Reshaping a nanobody against a GYD domain

The surface this nanobody covers, on a protein of the GYD domain superfamily, runs across several beta strands, the neighbouring helices and a loop near the N-terminus. All structures and outcomes here come from computer prediction, with nothing measured in a laboratory.

Target: MYKNPLKIFSNIVWFVVLSKLTDEGAKTLKEKPERVKEVNKELESYGVRVVYQFVTFGEYDFVNIVEVDRPENLLRALIEINSRGSVRTTTLYAFPVDEAIKALKSQT

Starting nanobody: QLQLVESGGGLVQAGGSLRLSCTASGSIVRAGWFRQGPGKEREFVAYILWNMGTTYYADSVKGRFTISRDNAKNTLYLQMNSLKSEDTAVYYCAASTIESPNKTVWGKGTRVTVSS

This is the structural model for those sequences.
Amino acid sequence: MYKNPLKIFSNIVWFVVLSKLTDEGAKTLKEKPERVKEVNKELESYGVRVVYQFVTFGEYDFVNIVEVDRPENLLRALIEINSRGSVRTTTLYAFPVDEAIKALKSQT
Amino acid sequence: QLQLVESGGGLVQAGGSLRLSCTASGSIVRAGWFRQGPGKEREFVAYILWNMGTTYYADSVKGRFTISRDNAKNTLYLQMNSLKSEDTAVYYCAASTIESPNKTVWGKGTRVTVSS
């Protein structure tokens, strides 16, 4: 649980989640496209917040930009989602660009 | 850089309603409302993920307050209904940009006073 309300906008970890639909996932999406919104709501219950979401053409079918307070939140969500056989995900740890620039200029 | 201007505060009787606005000068990835009552620490009220529209509320305001945004006007709103004396506070707009999403920009605040 988030104890300090002023931290709700700080110490956020970002990921890019790339998804490929399986044959079963593609059939489900065709028949019930609103299922995407149901999955987003489920991700919320794991503490995974979808900030941007795109359906894409090409090697991947979805691009999700997500944020979490802790990386473990995404781990649990991805294991559950992938275990259903509807998608396979590839996940990239992401730095917001200004944070990346700051990190490259800093002295440890 | 991102600037936030709140408006809509004022004096209202308990049980009444008030709508706060916050106009932003740049792009937003998330935005919200915080408040600080007399002699109290600043507390979270509500926030919204700008693009997806997903909303979050403090338990103390659920069912009474509604956060929303208007993309075309780059404006955040807080509709406050069924106001209580405990809602008396300075209300602050807060937001972050996609370029620095973990840095919070704060407005100067707007005062809400709920009289009994």

Numbering runs sequentially along each chain, with no antibody scheme. Target residues are always labelled as such, and all others are the binder's. Each variant is made from, and compared with, the best design so far, called the parent sequence.

What happens when R30E reverses a charge in CDR1 and P101L replaces a proline in CDR3?

Prediction: Affinity rises, and this variant becomes the parent sequence. R30 lies against target F9 and forms a salt bridge with target E67, whereas E30 puts a like charge beside that glutamate. L101 covers target W14 and P96 as proline does, and several neighbouring CDR3 contacts disappear. The contacts do not explain the gain.

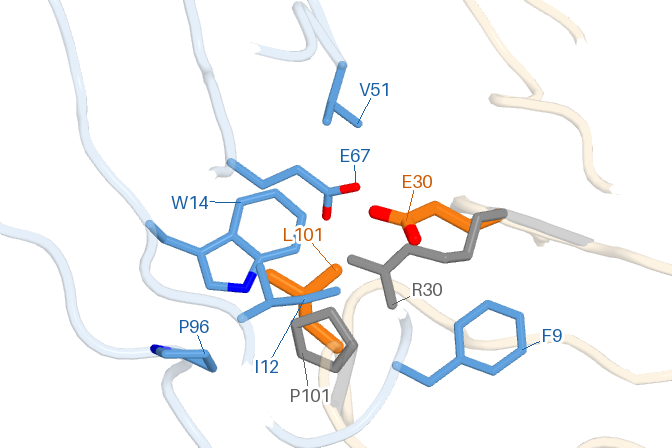
R30E and P101L near target F9, W14, E67 and P96, with old side chains gray, new ones orange and target residues blue. Dashes in these pictures mark polar contacts in a single prediction; the text follows the consensus of the predictions, so the two can differ.

How do L49K and T54R in CDR2 fare alongside T104L in CDR3?

Prediction: Affinity falls sharply. In the parent, L49 grazes target R49, V50 and E67, T54 grazes target E44, and T104 rests on target F9. The variant cannot be placed reliably, so repulsion between K49 and target R49 is only a possibility.

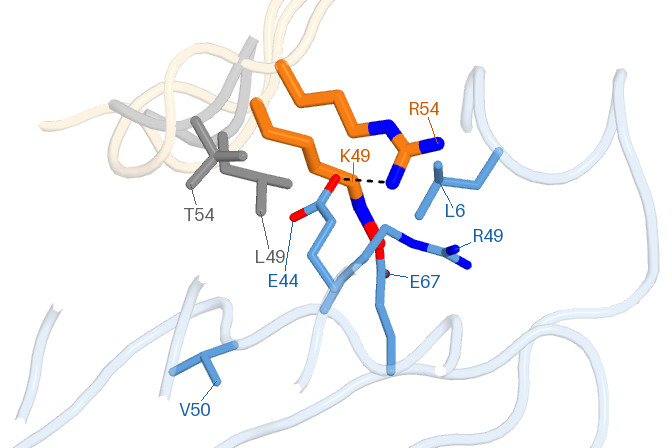
L49K and T54R near target E44, R49, V50 and E67.

What about an acid there, L49E, with M52V and E99Y?

Prediction: Again affinity falls steeply, and no dependable pose emerges. The parent's L49 and E99 make only glancing contacts, but M52 lies along the target strand from V50 to Q53. Short, branched valine may be unable to span that stretch.

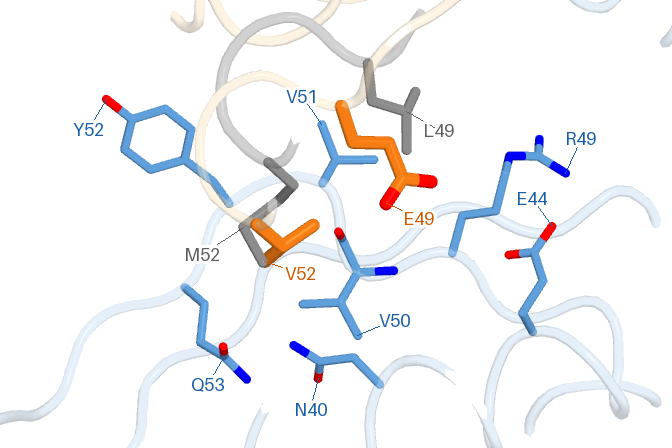
M52V and L49E beside the target strand from R49 to Q53.

What follows when Y47G removes a ring, N51W adds one and K103N drops a charge?

Prediction: Affinity holds about level, and the parent stays. Position 47, at the edge of CDR2, gives up target I8 and F9. Meanwhile W51 reaches target F54 as well as Y52, and N103 gains a hydrogen bond to target D98. Losses and gains may cancel.

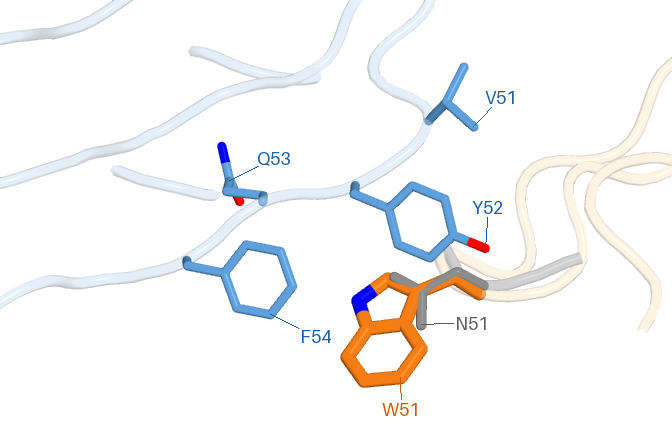
N51W beside target Y52 and F54.

Where do the CDR3 changes E99L, L101P and N102D lead?

Prediction: To a large fall in affinity. N102 hydrogen-bonds to target W14, target E99 and the backbone of target I12. D102 trades these for a backbone bond to target N4 and brings a negative charge against target E99, a plausible penalty. The pose shifts, and although L99 gains contacts with target V97 and D98, M52 loses target Y52.

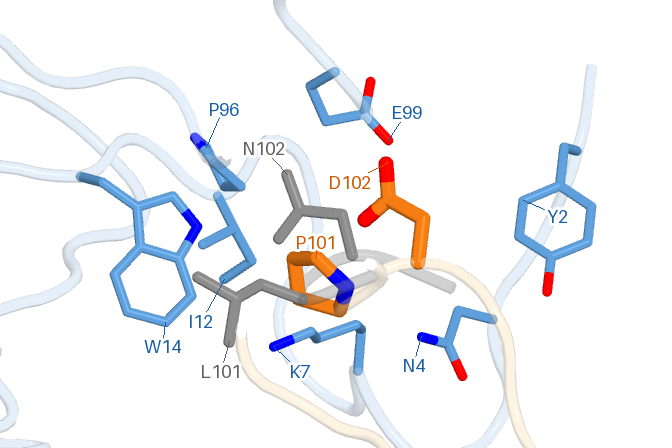
N102D and L101P near target N4, W14, P96 and E99.

Does it matter if Y56Q and E99A trim side chains in CDR2 and CDR3?

Prediction: Affinity falls a long way, leaving the pose uncertain. Y56 hydrogen-bonds to target E44 and lies against both it and target R49, while binder E99 only brushes target D98. Glutamine can hydrogen-bond too, but perhaps cannot replace the ring's broad face.

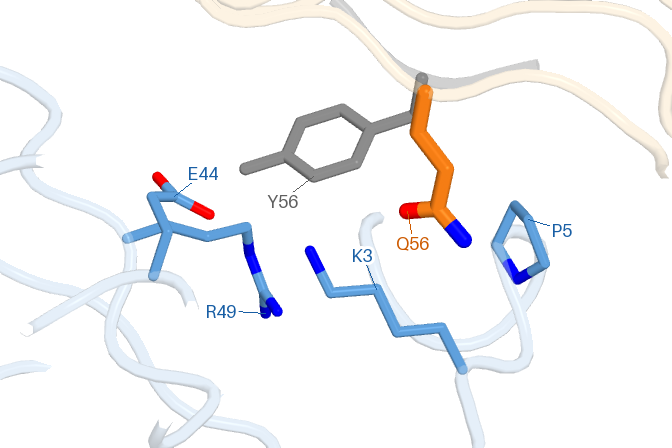
Y56Q near target E44 and R49.

And if the pair is Y56R and L101T?

Prediction: Here too affinity falls heavily, with no trustworthy placement. Arginine could pair with target E44 but would also approach target R49, and threonine offers target W14 and P96 less nonpolar surface than leucine. Either change could be responsible.

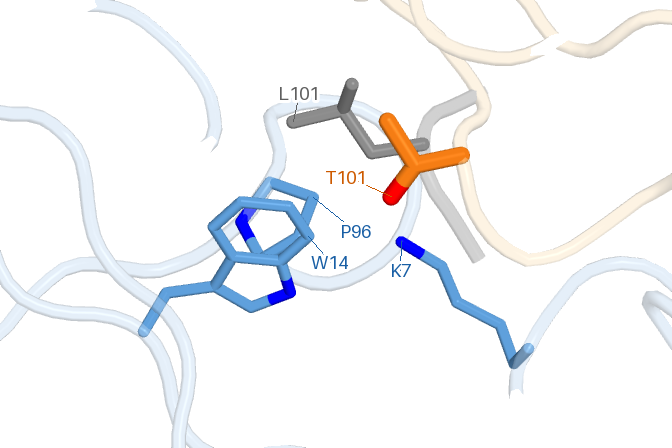
L101T beside target W14 and P96.

What if E30R and L101P restore the starting residues while M52Q is added?

Prediction: Affinity falls far below the parent's, and the pose is unresolved. Only M52Q separates this variant from the starting nanobody, which does have a defined pose. That suggests a polar amide is a poor substitute for methionine along target V50 to Q53.

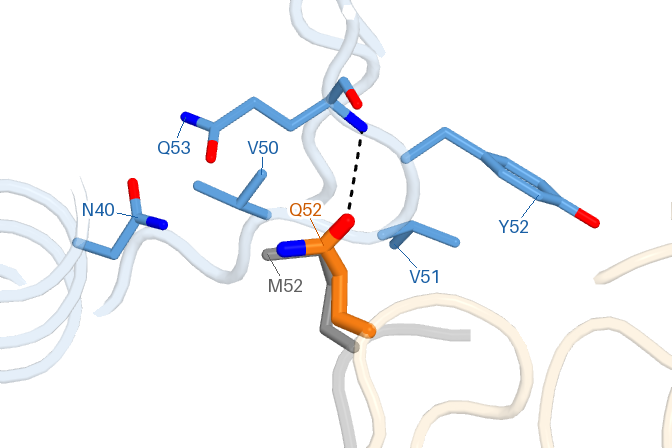
M52Q beside target V50, V51, Y52 and Q53.

How does the combination I28T, Y47F and L101I compare?

Prediction: Affinity falls. Position 28 makes no lasting contact in either form. F47 keeps target I8 but loses target F9, and I101 still meets target W14 and P96. The lost contact or isoleucine's different branching might account for the fall.

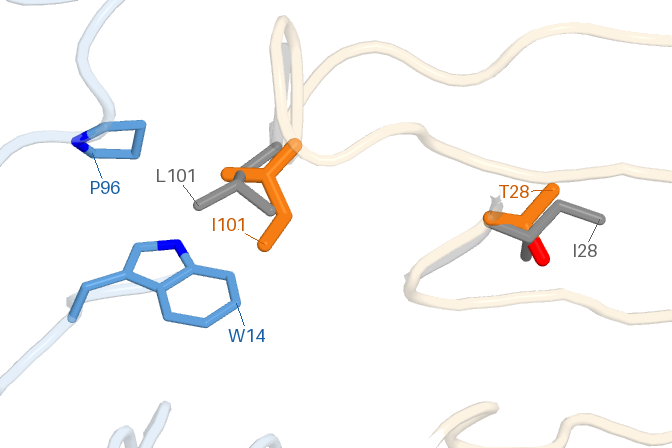
L101I and I28T, with target W14 and P96.

What do L49I, M52N and N102D do together?

Prediction: They make affinity fall sharply. In a shifted pose, I49 settles against target R49 and V51, but N52 merely skims target N40 and V50, and D102 sits near the acidic target D98 and E99. Lost strand packing and charge repulsion are both reasonable suspects.

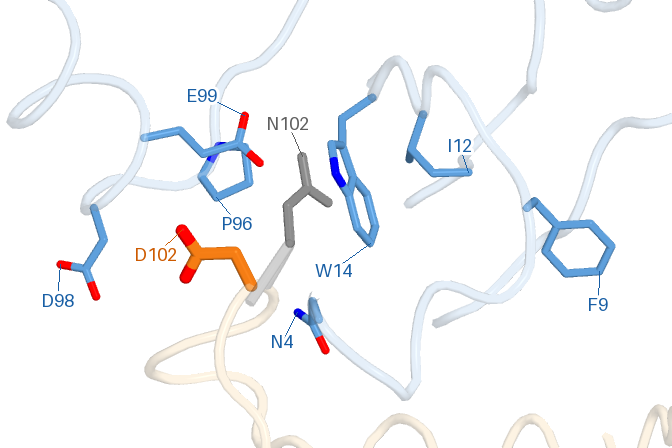
N102D near target N4, P96, D98 and E99.

Suppose E30K makes position 30 positive, together with Y47F and N102S. What then?

Prediction: Affinity is essentially unchanged, so the parent is kept. K30 forms a salt bridge with target E67, touches target F9 and hydrogen-bonds to the backbone of target I8. F47 retains target I8 and F9, while S102 moves its hydrogen bonding to target D98. An attractive new charge pair need not improve the whole design.

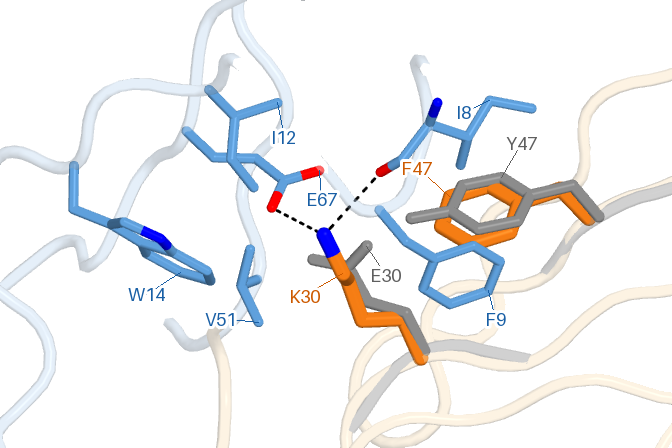
E30K and Y47F near target I8, F9 and E67.

What is the effect of beta-branched replacements in all three loops, V29I, N51I and L101V?

Prediction: A steep fall in affinity, without a credible pose. In the parent, V29 brushes target V51 and Y52, N51 rests on target Y52, and L101 covers target W14 and P96. Valine may be too short at 101, though its effect is not isolated.

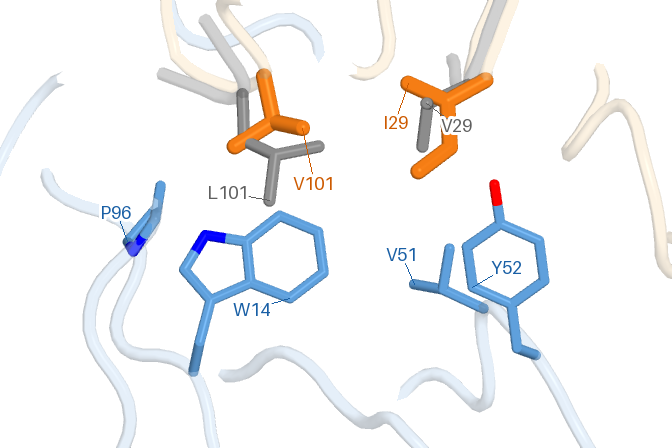
L101V and V29I near target W14, V51, Y52 and P96.

How does CDR3 respond to E99F, L101D and N102L?

Prediction: Affinity falls greatly, and the complex cannot be modelled with confidence. Judging from the parent, aspartate would put a charge against nonpolar target W14 and P96, while leucine at 102 cannot make asparagine's side-chain hydrogen bonds.

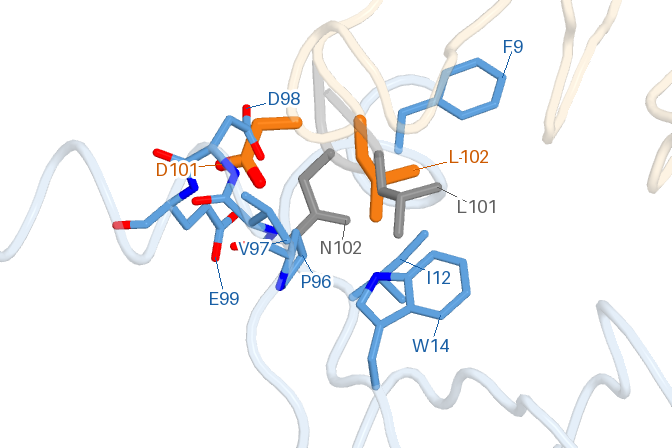
L101D and N102L laid onto the parent's pose, near target I12, W14, P96 and E99.

What comes of Y47F and N102S when their partner is N51F?

Prediction: Affinity rises, and all three changes pass into the parent sequence. F51 lies against target F54 as well as Y52. F47 keeps target F9 but not I8, and S102 exchanges asparagine's hydrogen bonds for one to target D98. Aromatic packing at 51 is a plausible contributor, since the other two changes bring no gain alongside E30K, but N51F is never tested alone.

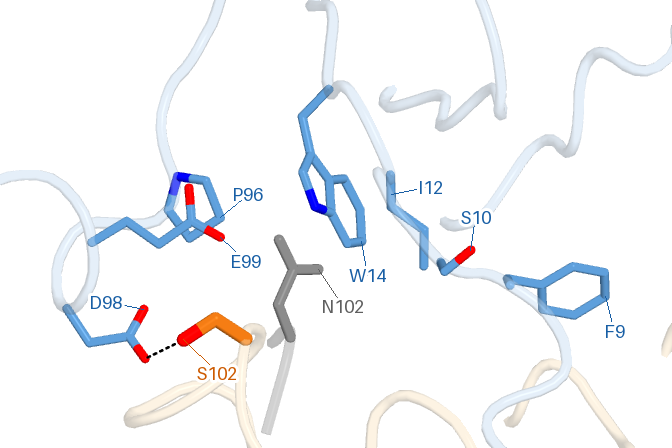
N102S near target I12, W14, D98 and E99.

On this new parent, what do M52K and S102Y bring?

Prediction: A large fall in affinity, with no reliable pose. Lysine adds a charge where methionine lines target V50 to Q53, and tyrosine may be too bulky for serine's place beside target D98 and E99.

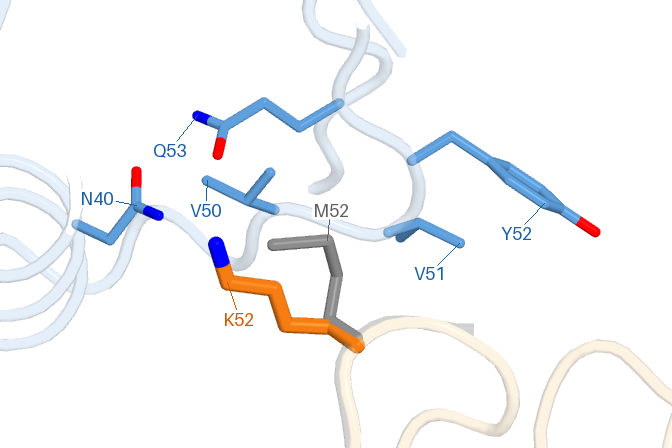
M52K laid onto the parent's pose, beside target V50 to Q53.

What if CDR2 takes both M52V and Y56K?

Prediction: Affinity falls severely, and the binder's placement is unclear. The variant removes both the methionine along the target strand and the ring against target E44 and R49, probably costing CDR2 much of its footing.

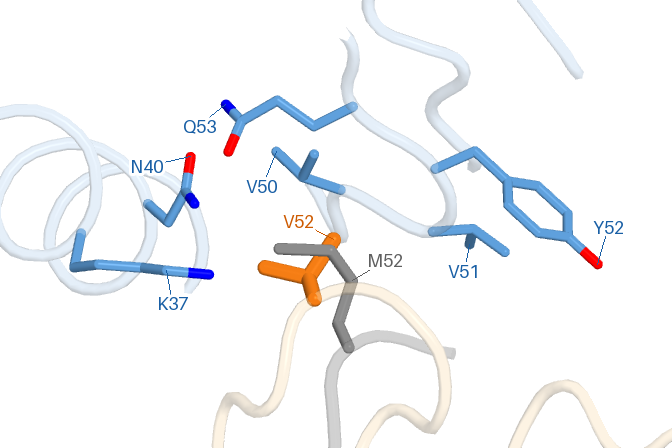
M52V near target N40 and the target strand from V50 to Q53.

Which way do F51M and K103W move things?

Prediction: Affinity falls. M51 still touches target Y52 and F54. W103 removes a like-charge approach to target K102 but only grazes target N4 and D98. A flexible chain may suit the target's two rings less well than phenylalanine does, though the contacts leave the cause open.

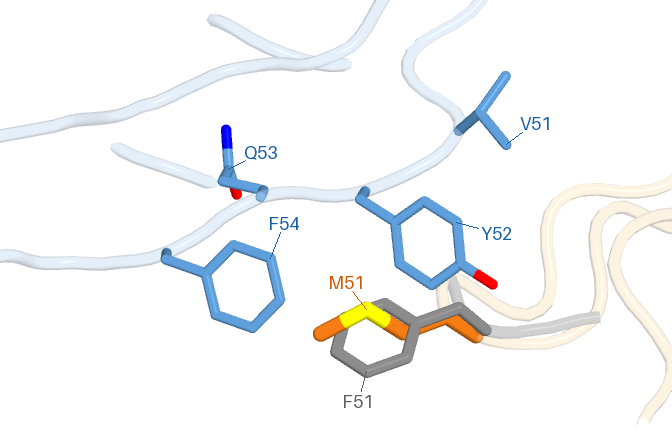
F51M beside target Y52 and F54.

What should we expect of E30Y, M52Q and S100D?

Prediction: Affinity falls sharply, and no convincing pose is found. Tyrosine removes the like charge near target E67, but D100 could introduce one near target D98. Glutamine at 52 may again pack poorly along the target strand.

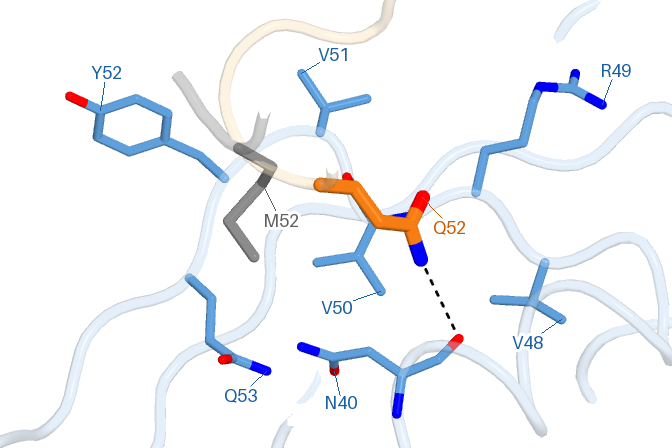
M52Q near target N40 and the target strand from R49 to Q53.

The best design overall carries R30E, Y47F, N51F, P101L and N102S. Its predicted affinity is far above the starting nanobody's, and its interface is modelled with moderate confidence.

Final nanobody: QLQLVESGGGLVQAGGSLRLSCTASGSIVEAGWFRQGPGKEREFVAFILWFMGTTYYADSVKGRFTISRDNAKNTLYLQMNSLKSEDTAVYYCAASTIESLSKTVWGKGTRVTVSS

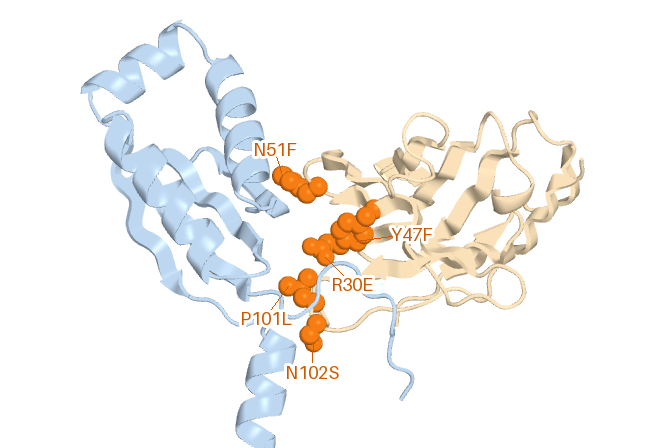
The whole final complex, with the target pale blue, the binder pale orange and side chains that differ from the start as orange spheres.

So what does this target want? The predictions favor nonpolar and aromatic side chains across its surface: M52 along target V50 to Q53, F51 on target Y52 and F54, Y56 against target E44 and R49, and L101 on target W14 and P96. Binder F34, F44 and F47 cover target L6, I8 and F9. At 102 they favor a small, neutral hydrogen-bonding residue, serine or asparagine, while a salt bridge from position 30 appears dispensable.

They disfavor replacing M52, Y56 or L101, putting a charge at 49, and setting an acidic or bulky residue at 102 beside target D98 and E99. Every variant that does so loses predicted affinity, although each also carries other changes, so these preferences remain inferences.